Reshaping the interface of a nanobody against a GIY-YIG domain protein

The starting design is a 113-residue nanobody (VHH) that lies across helices and strands of its target, a Bacteroidota protein containing a GIY-YIG catalytic domain.

Target sequence: MHFVYIIYSQKVDQFYIGETEDIENRLLKHNTGFFKNSFTAKTNDWKLFFSISCYNRTQAQKIEKHIKKMKSRKYIQNLKKHPNISKKLLLKY

Starting nanobody sequence: DVQLQASGGGSVQAGGSLRLSCVASQNIDDFDFMGWYRQVPGSQRERVALIFLGRTKYAGSVEGRFTISRDNAKNSIYLQMNNLKPEDSAVYYCRATEGLPYWGQGTQVTVSS

In silico complex, binder last:
């Protein structure tokens, strides 16, 4: 099982989208500076905002890429508010 | 400062059951993750069960035998452990994550054959 995850930082008021097999371990790595040169390394208060359970890594990567291409805070907020959006993504990809 | 208090460990015969409890000092809806880990001497802590965003995930060795649950009114999570085996003997730790991890004190589970 793979996840697309969305995390949010209040300190920088930013969302970040990724994919992983292990969301808990990945969130800890973001918050401890493990990814030293990444966008997420600029702060340590990342919290889990939303996730999508994917069948495999390929599906997760395609959905991750789609969400990133939207470049829209409103779209990200709507993912959480409207379960049908992620259901359609899981059917499409 | 987050405080976690785990309880419910003990000694049982193989095939028996135990229920662990973990009480948090704050509303558990504030945490990204809560879960149970276990450790035998000389080894690293291993994740046993995890709860996040209304989902649960288990280590393969305990799936079907252990159930994690939550009670928001009591700021608690639980681990129901059924059909216990000697290899389940360990110190069990409650963990909560809000940005960084917080650990409870361990509770010993001993399963004899």
């Amino acid at each position: 099982m793979h996840f697309v995850y969305i995390i949010y930082s209040q300190k920088v008021d930013q969302f970040y989208i990724g994919e992983t097999e292990d969301i808990e371990n990945r969130l800890l790595k973001h918050n401890t500076g493990f990814f030293k040169n990444s966008f997420t390394a600029k702060t340590n208060d990342w919290k889990l905002f939303f996730s999508i359970s994917c069948y495999n890594r390929t599906q997760a990567q395609k959905i991750e890429k789609h969400i990133k291409k939207m470049k829209s805070r409103k779209y990200i907020q709507n993912l959480k508010k409207h379960p049908n959006i992620s259901k359609k993504l899981l059917l499409k990809y | 400062d987050v405080q976690l208090q785990a309880s419910g460990g003990g000694s049982v015969q193989a095939g028996g059951s135990l229920r662990l409890s973990c009480v948090a000092s704050q509303n558990i809806d504030d945490f990204d993750f809560m879960g149970w880990y276990r450790q035998v001497p000389g080894s690293q802590r291993e994740r046993v069960a995890l709860i996040f965003l209304g989902r649960t995930k288990y280590a393969g060795s305990v799936e079907g035998r252990f159930t994690i649950s939550r009670d928001n009114a009591k700021n608690s999570i639980y681990l129901q452990m059924n059909n216990l085996k000697p290899e389940d003997s360990a110190v069990y730790y409650c963990r909560a994550t809000e940005g960084l991890p917080y650990w409870g004190q361990g509770t010993q589970v001993t399963v004899s054959s």

All structures and binding outcomes described here are computed, and none is measured. Residues are numbered sequentially along each chain, not by an antibody scheme.

The binder's CDR1 loop rests against the target's Ile23, Glu24, Leu27, Lys47 and Leu48. CDR2 reaches the strand residues Phe3, Phe50, Ser51 and Ser53, while CDR3 meets the helical Leu28 and Asn31. The target's Glu24 takes a hydrogen bond from the binder's Tyr37 and salt bridges from its Arg47 and Arg95, and the target's Lys47 pairs with the binder's Asp32 and Glu98. Each new design is made from and compared with the best so far, called the working design.

The first design changes leucine 100 to isoleucine in CDR3, where the leucine only grazes the target's Asn31 and Thr32. Relative to the working design, predicted association is essentially unaltered. The variant cannot be placed reliably, but exchanging similar side chains at a marginal contact plausibly matters little. Leu100 stays.

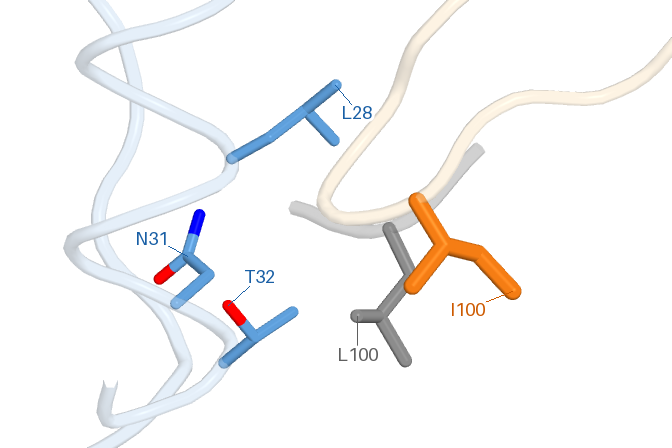
Leucine 100 to isoleucine near the target's Leu28, Asn31 and Thr32, with the old side chain gray, the new one orange and target residues blue. Dashes in these pictures mark polar contacts in a single prediction; the description keeps to bonds found in a majority of the models.

The next design changes aspartate 30 to glutamine and proline 101 to glutamate. Asp30 in CDR1 hydrogen-bonds through its backbone to the target's Lys47, and Pro101 in CDR3 rests on the target's Leu28. For this variant, the predicted strength of binding shrinks. Its pose is uncertain. Glutamate may be a poor neighbor for leucine, though either change could be responsible.

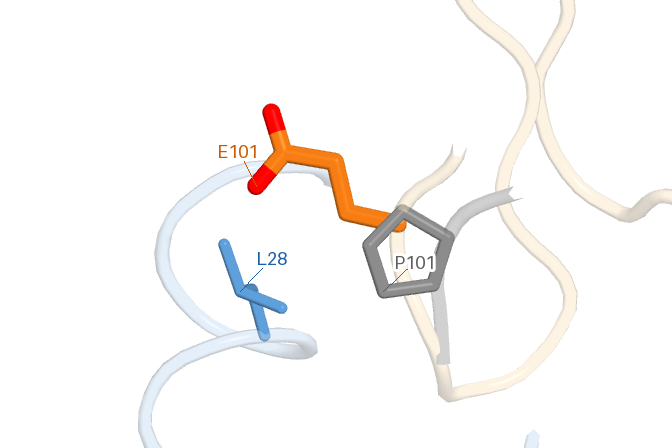
Proline 101 to glutamate beside the target's Leu28.

Another design changes leucine 50 to asparagine and glycine 99 to leucine. Leu50 in CDR2 lies against the target's Glu24, and the backbone of Gly99 in CDR3 bonds to the target's Asn31. Following these changes, the modelled complex shows impaired binding. No dependable pose emerges, so lost packing at position 50 and added bulk at 99 are both possible causes.

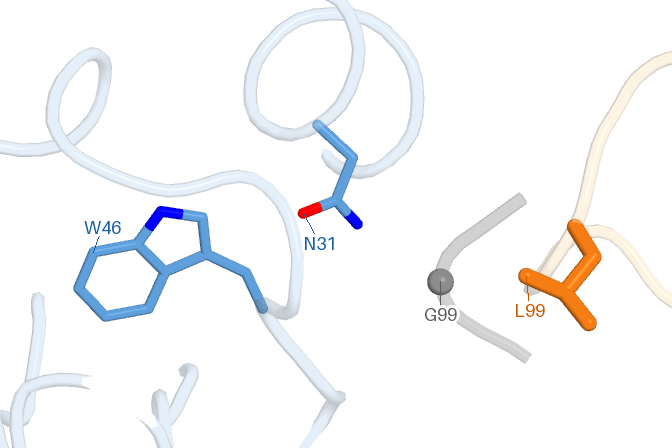
Glycine 99 to leucine, laid onto the earlier pose, near the target's Asn31 and Trp46.

Phenylalanine 33 to valine alters a CDR1 ring that nestles among the target's Ile23, Glu24, Leu27 and Leu48. Predicted binding after this change is worse than that of the working design. The new contacts are unresolved, but valine is probably too short to cover this largely hydrophobic patch.

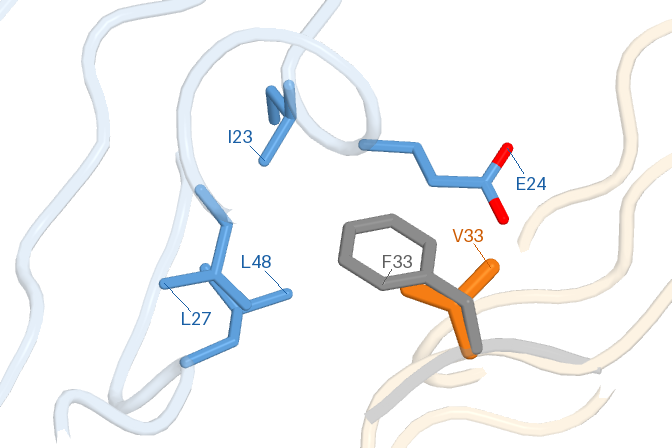
Phenylalanine 33 to valine, laid onto the earlier pose, among the target's Ile23, Glu24, Leu27 and Leu48.

Aspartate 32 to asparagine comes together with phenylalanine 52 to histidine. Asp32 in CDR1 lies against the target's Leu27, Lys47 and Leu48, forming a salt bridge with the lysine and a hydrogen bond to the Leu48 backbone. Phe52 in CDR2 touches the target's Phe3. The pair renders the binder less sticky in the prediction. There is no firm pose, but asparagine lacks the charge for a salt bridge and histidine is more polar than phenylalanine, and either could cost binding.

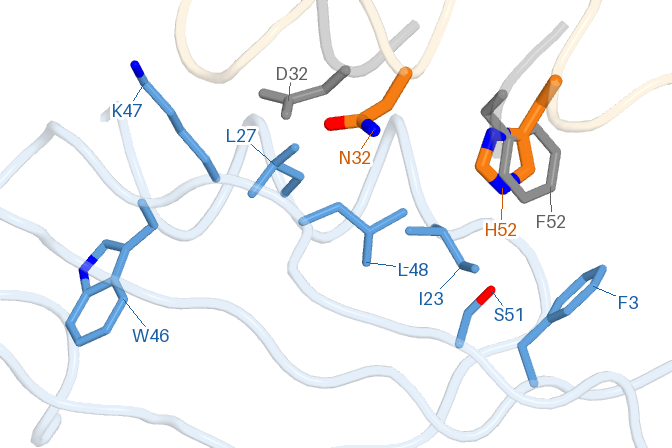
Aspartate 32 to asparagine and phenylalanine 52 to histidine, with the target's Phe3, Leu27, Lys47 and Leu48.

The following design changes aspartate 32 to tyrosine, again at the partner of the target's Lys47, and threonine 97 to glutamine, at a CDR3 residue that brushes the target's Glu24. Relative to the working design, this weakens the predicted association, and the binder's placement is unclear. Both designs lacking Asp32 do worse, which suggests that its charge matters, although each carries a second change.

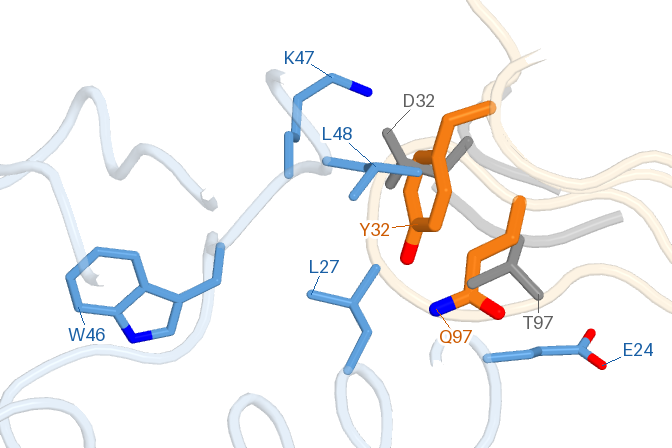
Aspartate 32 to tyrosine and threonine 97 to glutamine, laid onto the earlier pose, near the target's Glu24, Lys47 and Leu48.

Lysine 57 to arginine is paired with leucine 100 to glycine. Lys57 in CDR2 hydrogen-bonds to the backbone of the target's Glu21, while Leu100 sits at the edge of the interface. For this variant, the computed strength of binding falls. Without a trustworthy pose the cause stays open: arginine is bulkier than lysine, and glycine may loosen CDR3.

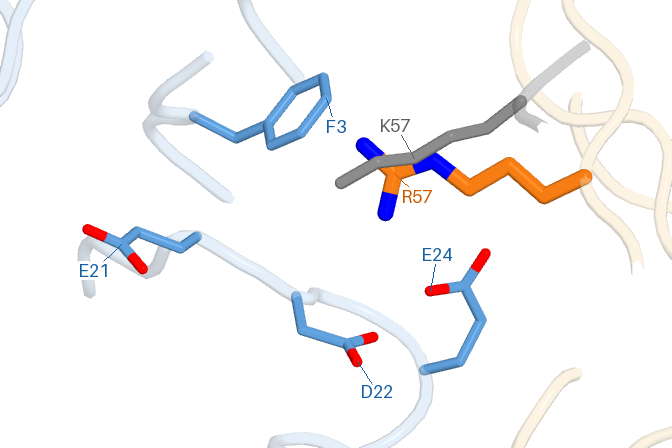
Lysine 57 to arginine near the target's Phe3, Glu21, Asp22 and Glu24.

Within CDR2, the next design changes leucine 50 to isoleucine and leucine 53 to arginine. Leu50 contacts the target's Glu24, and Leu53 lies over its Leu48, Phe50 and Ser51. Following these changes, the complex is predicted to bind less well. The geometry is unsettled. A charge may suit this mostly nonpolar strand surface poorly, but the differently branched isoleucine could also contribute.

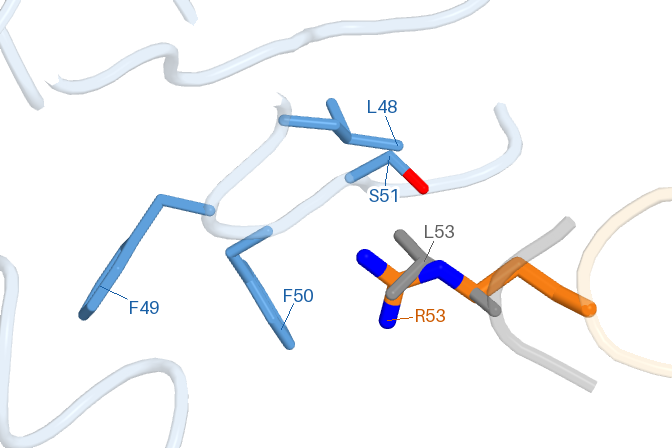
Leucine 53 to arginine over the target's Leu48, Phe49, Phe50 and Ser51.

Glycine 99 to arginine adds a long side chain to the residue whose backbone bonds to the target's Asn31. Predicted binding is on par with that of the working design. The backbone bond survives and Arg99 leans on the target's Asp45, but the binder's Leu50 loses contact with Glu24 and its Arg55 loses a hydrogen bond to Ser51. Gains and losses may cancel. Gly99 stays, and the working design is still the starting one.

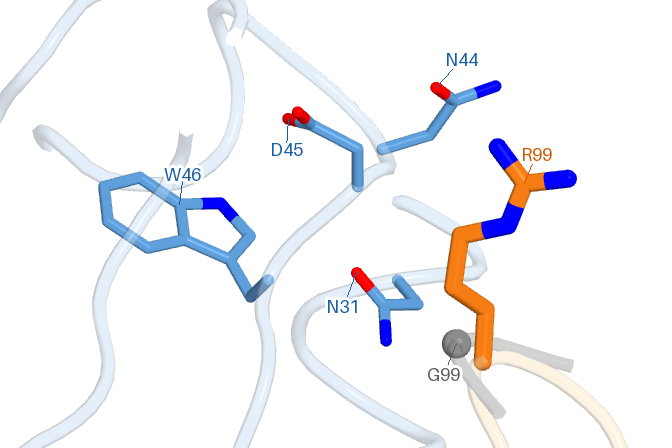
Glycine 99 to arginine near the target's Asn31, Asn44, Asp45 and Trp46.

Lysine 57 to valine replaces the side chain that bonds to the backbone of the target's Glu21. This change is predicted to make the binder stickier toward the target. Val57 gives up that bond and only skims the target's Phe3, so the contacts do not explain the gain. Perhaps a compact, branched residue steadies this part of the binder. This becomes the working design.

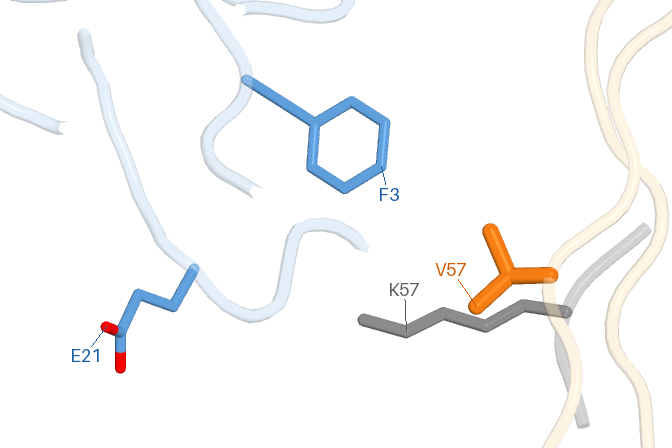
Lysine 57 to valine near the target's Phe3 and Glu21.

The next design changes arginine 55 to lysine and arginine 95 to threonine. Arg55 in CDR2 hydrogen-bonds to the target's Ser53 and the backbone of Ser51, and Arg95 in CDR3 forms a salt bridge with the target's Glu24. Relative to the working design, the pair strengthens the predicted association. Both new residues make only faint contact with those partners, and the binder's Pro101 leaves the target's Leu28. These losses cannot account for the improvement, and neither change can be credited alone. Both are carried forward alongside Val57.

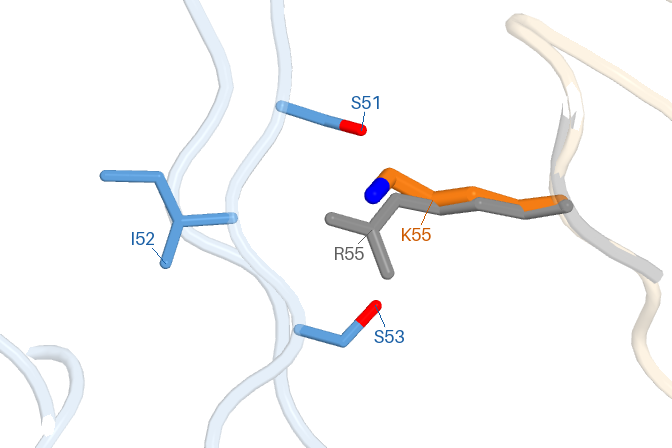
Arginine 55 to lysine beside the target's Ser51, Ile52 and Ser53.

Phenylalanine 52 to tryptophan is then combined with threonine 97 to isoleucine. Phe52 now sits against the target's Phe3, Ile23 and Leu48, while Thr97 hardly reaches Glu24. For this variant, the predicted strength of binding shrinks sharply. Trp52 keeps the ring's contacts and adds a hydrogen bond to the target's Ser51, Ile97 meets Glu24 and Leu28, and Pro101 returns to Leu28. The binder's Leu53, however, loses the target's Phe50. The larger ring may crowd its neighbor, but the contacts do little to explain so large a drop.

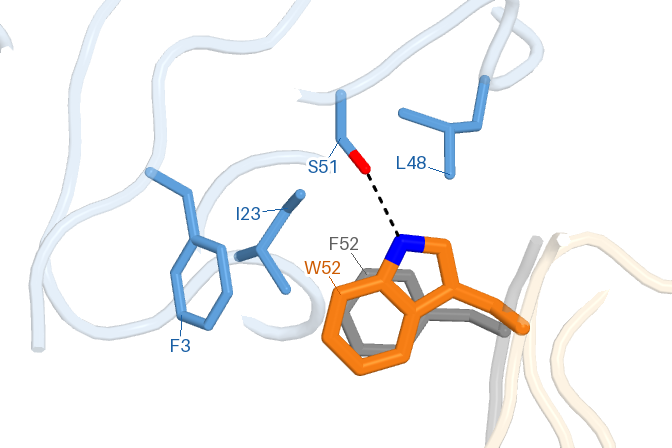
Phenylalanine 52 to tryptophan among the target's Phe3, Ile23, Leu48 and Ser51.

Threonine 97 to isoleucine is next made alone, at the same light contact with the target's Glu24. Following this change, the modelled complex shows severely impaired binding, and no reliable pose is found. In this background, with threonine at 95, a larger nonpolar group may be unwelcome near the charged glutamate. The previous loss therefore need not come from tryptophan.

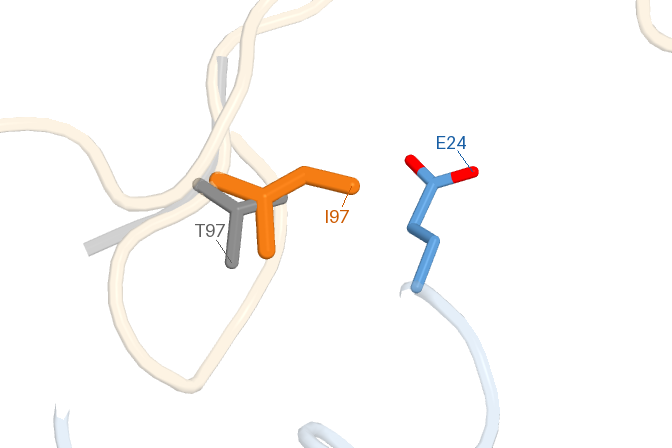
Threonine 97 to isoleucine, laid onto the earlier pose, beside the target's Glu24.

Another design joins phenylalanine 52 to tryptophan with lysine 55 to glutamine. Phe52 occupies the patch formed by the target's Phe3, Ile23 and Leu48, and Lys55 just brushes its Ser51 and Ser53. Predicted binding is far worse than that of the working design, and the pose is indeterminate. Tryptophan may be too large here, although glutamine could share the blame.

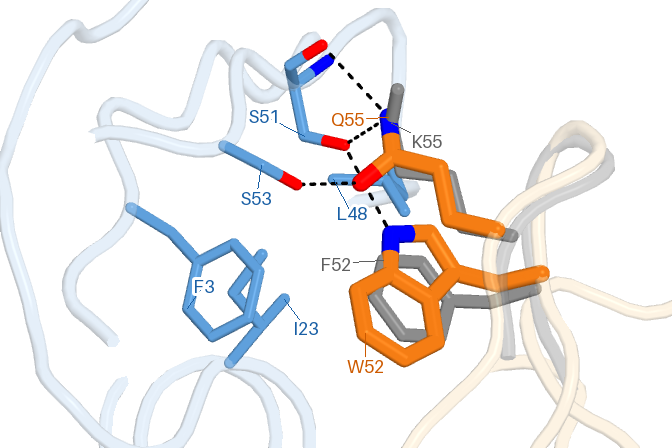
Phenylalanine 52 to tryptophan and lysine 55 to glutamine, with the target's Phe3, Ile23, Leu48, Ser51 and Ser53.

Lysine 55 to glutamine is now paired with threonine 95 to arginine. The old residues lie at the fringe of the target's two serines and its Glu24, respectively. In the prediction, the binder becomes no more or less sticky. Gln55 hydrogen-bonds to the target's Ser51 and Arg95 restores the salt bridge with Glu24, yet the added polar contacts bring no evident net benefit. Neither change is kept.

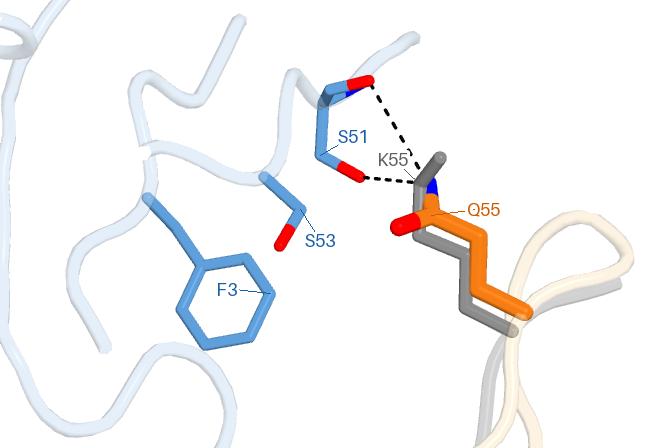
Lysine 55 to glutamine near the target's Phe3, Ser51 and Ser53.

Phenylalanine 33 to glutamate returns to the ring that covers the target's Ile23, Glu24, Leu27 and Leu48. Relative to the working design, this greatly weakens the predicted association. No convincing pose is available, but a carboxylate would face hydrophobic residues and the like charge of Glu24. Together with the valine result, this points to a need for a large nonpolar side chain.

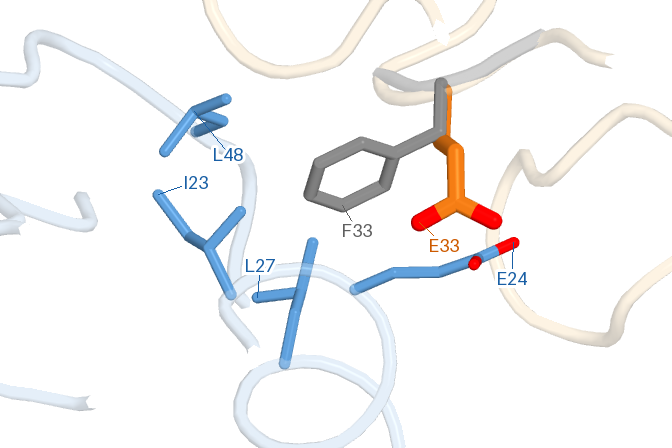
Phenylalanine 33 to glutamate, laid onto the earlier pose, among the target's Ile23, Glu24, Leu27 and Leu48.

The next design combines lysine 55 to glutamine with threonine 97 to isoleucine, replacing slight contacts with the target's Ser51, Ser53 and Glu24. For this variant, the computed strength of binding drops steeply. Gln55 bonds to the target's Ser51 and Ile97 lies against Glu24 and Leu28, which does not explain the loss. The result does match the other designs that combine Ile97 with Thr95.

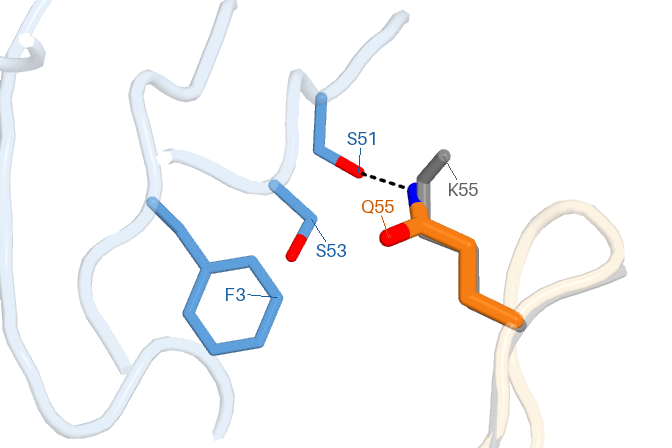
Lysine 55 to glutamine, shown with the target's Phe3, Ser51 and Ser53.

Threonine 95 to arginine is then made together with threonine 97 to isoleucine. Both threonines only graze the target's Glu24. Following these changes, the modelled complex shows improved binding. Arg95 forms its salt bridge with Glu24, Ile97 fits against Glu24 and Leu28, and Pro101 regains Leu28. Since isoleucine alone is strongly unfavorable, the two positions appear to cooperate. Perhaps nonpolar packing around the glutamate pays only when arginine helps balance its charge. Both changes are kept.

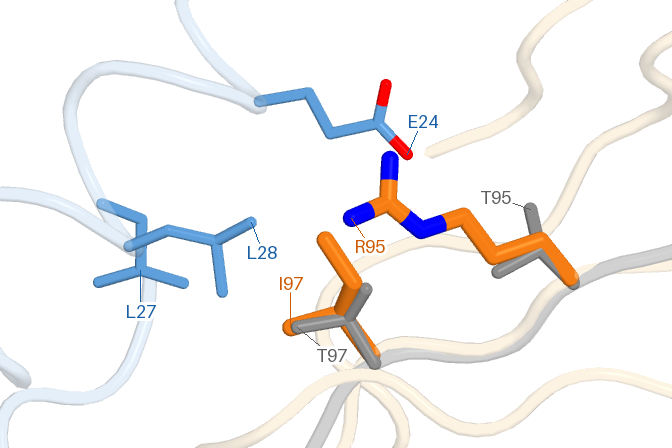
Threonine 95 to arginine and threonine 97 to isoleucine beside the target's Glu24, Leu27 and Leu28.

This last design is the best overall. It differs from the start by arginine 55 to lysine, lysine 57 to valine and threonine 97 to isoleucine, with arginine restored at 95. It is predicted to bind far better than the starting design, and its modelled interface is moderately confident.

Final nanobody sequence: DVQLQASGGGSVQAGGSLRLSCVASQNIDDFDFMGWYRQVPGSQRERVALIFLGKTVYAGSVEGRFTISRDNAKNSIYLQMNNLKPEDSAVYYCRAIEGLPYWGQGTQVTVSS

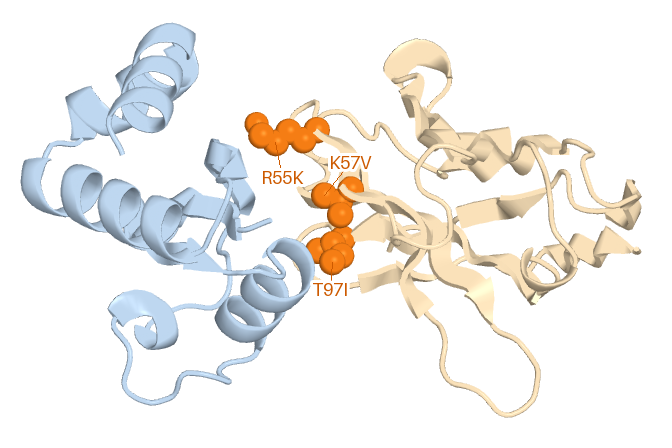
The whole final complex, with the target pale blue, the binder pale orange and the side chains that differ from the start as orange spheres.

The predictions favor a binder that covers the target's hydrophobic surface and pairs with the charges beside it. The clearest requirement is a large nonpolar residue, phenylalanine, at binder position 33, over the target's Ile23, Leu27 and Leu48. The binder's Phe52 and Leu53 extend that cover to the target's Phe3 and Phe50. The target's Lys47 is met by the binder's acidic Asp32 and Glu98, and its Glu24 by the binder's Tyr37, Arg47 and Arg95. Isoleucine at 97 joins Pro101 against the target's Leu28, but is favored only with arginine at 95. At the margin, valine is preferred to lysine at 57, and hydrogen bonds from position 55 appear dispensable.

The predictions argue against a small or acidic residue at binder position 33 and against Ile97 alongside Thr95. Less firmly, because these changes come only in pairs, they discourage removing the charge at 32, placing histidine or tryptophan at 52, replacing Leu50, and putting charged side chains at 53 or 101.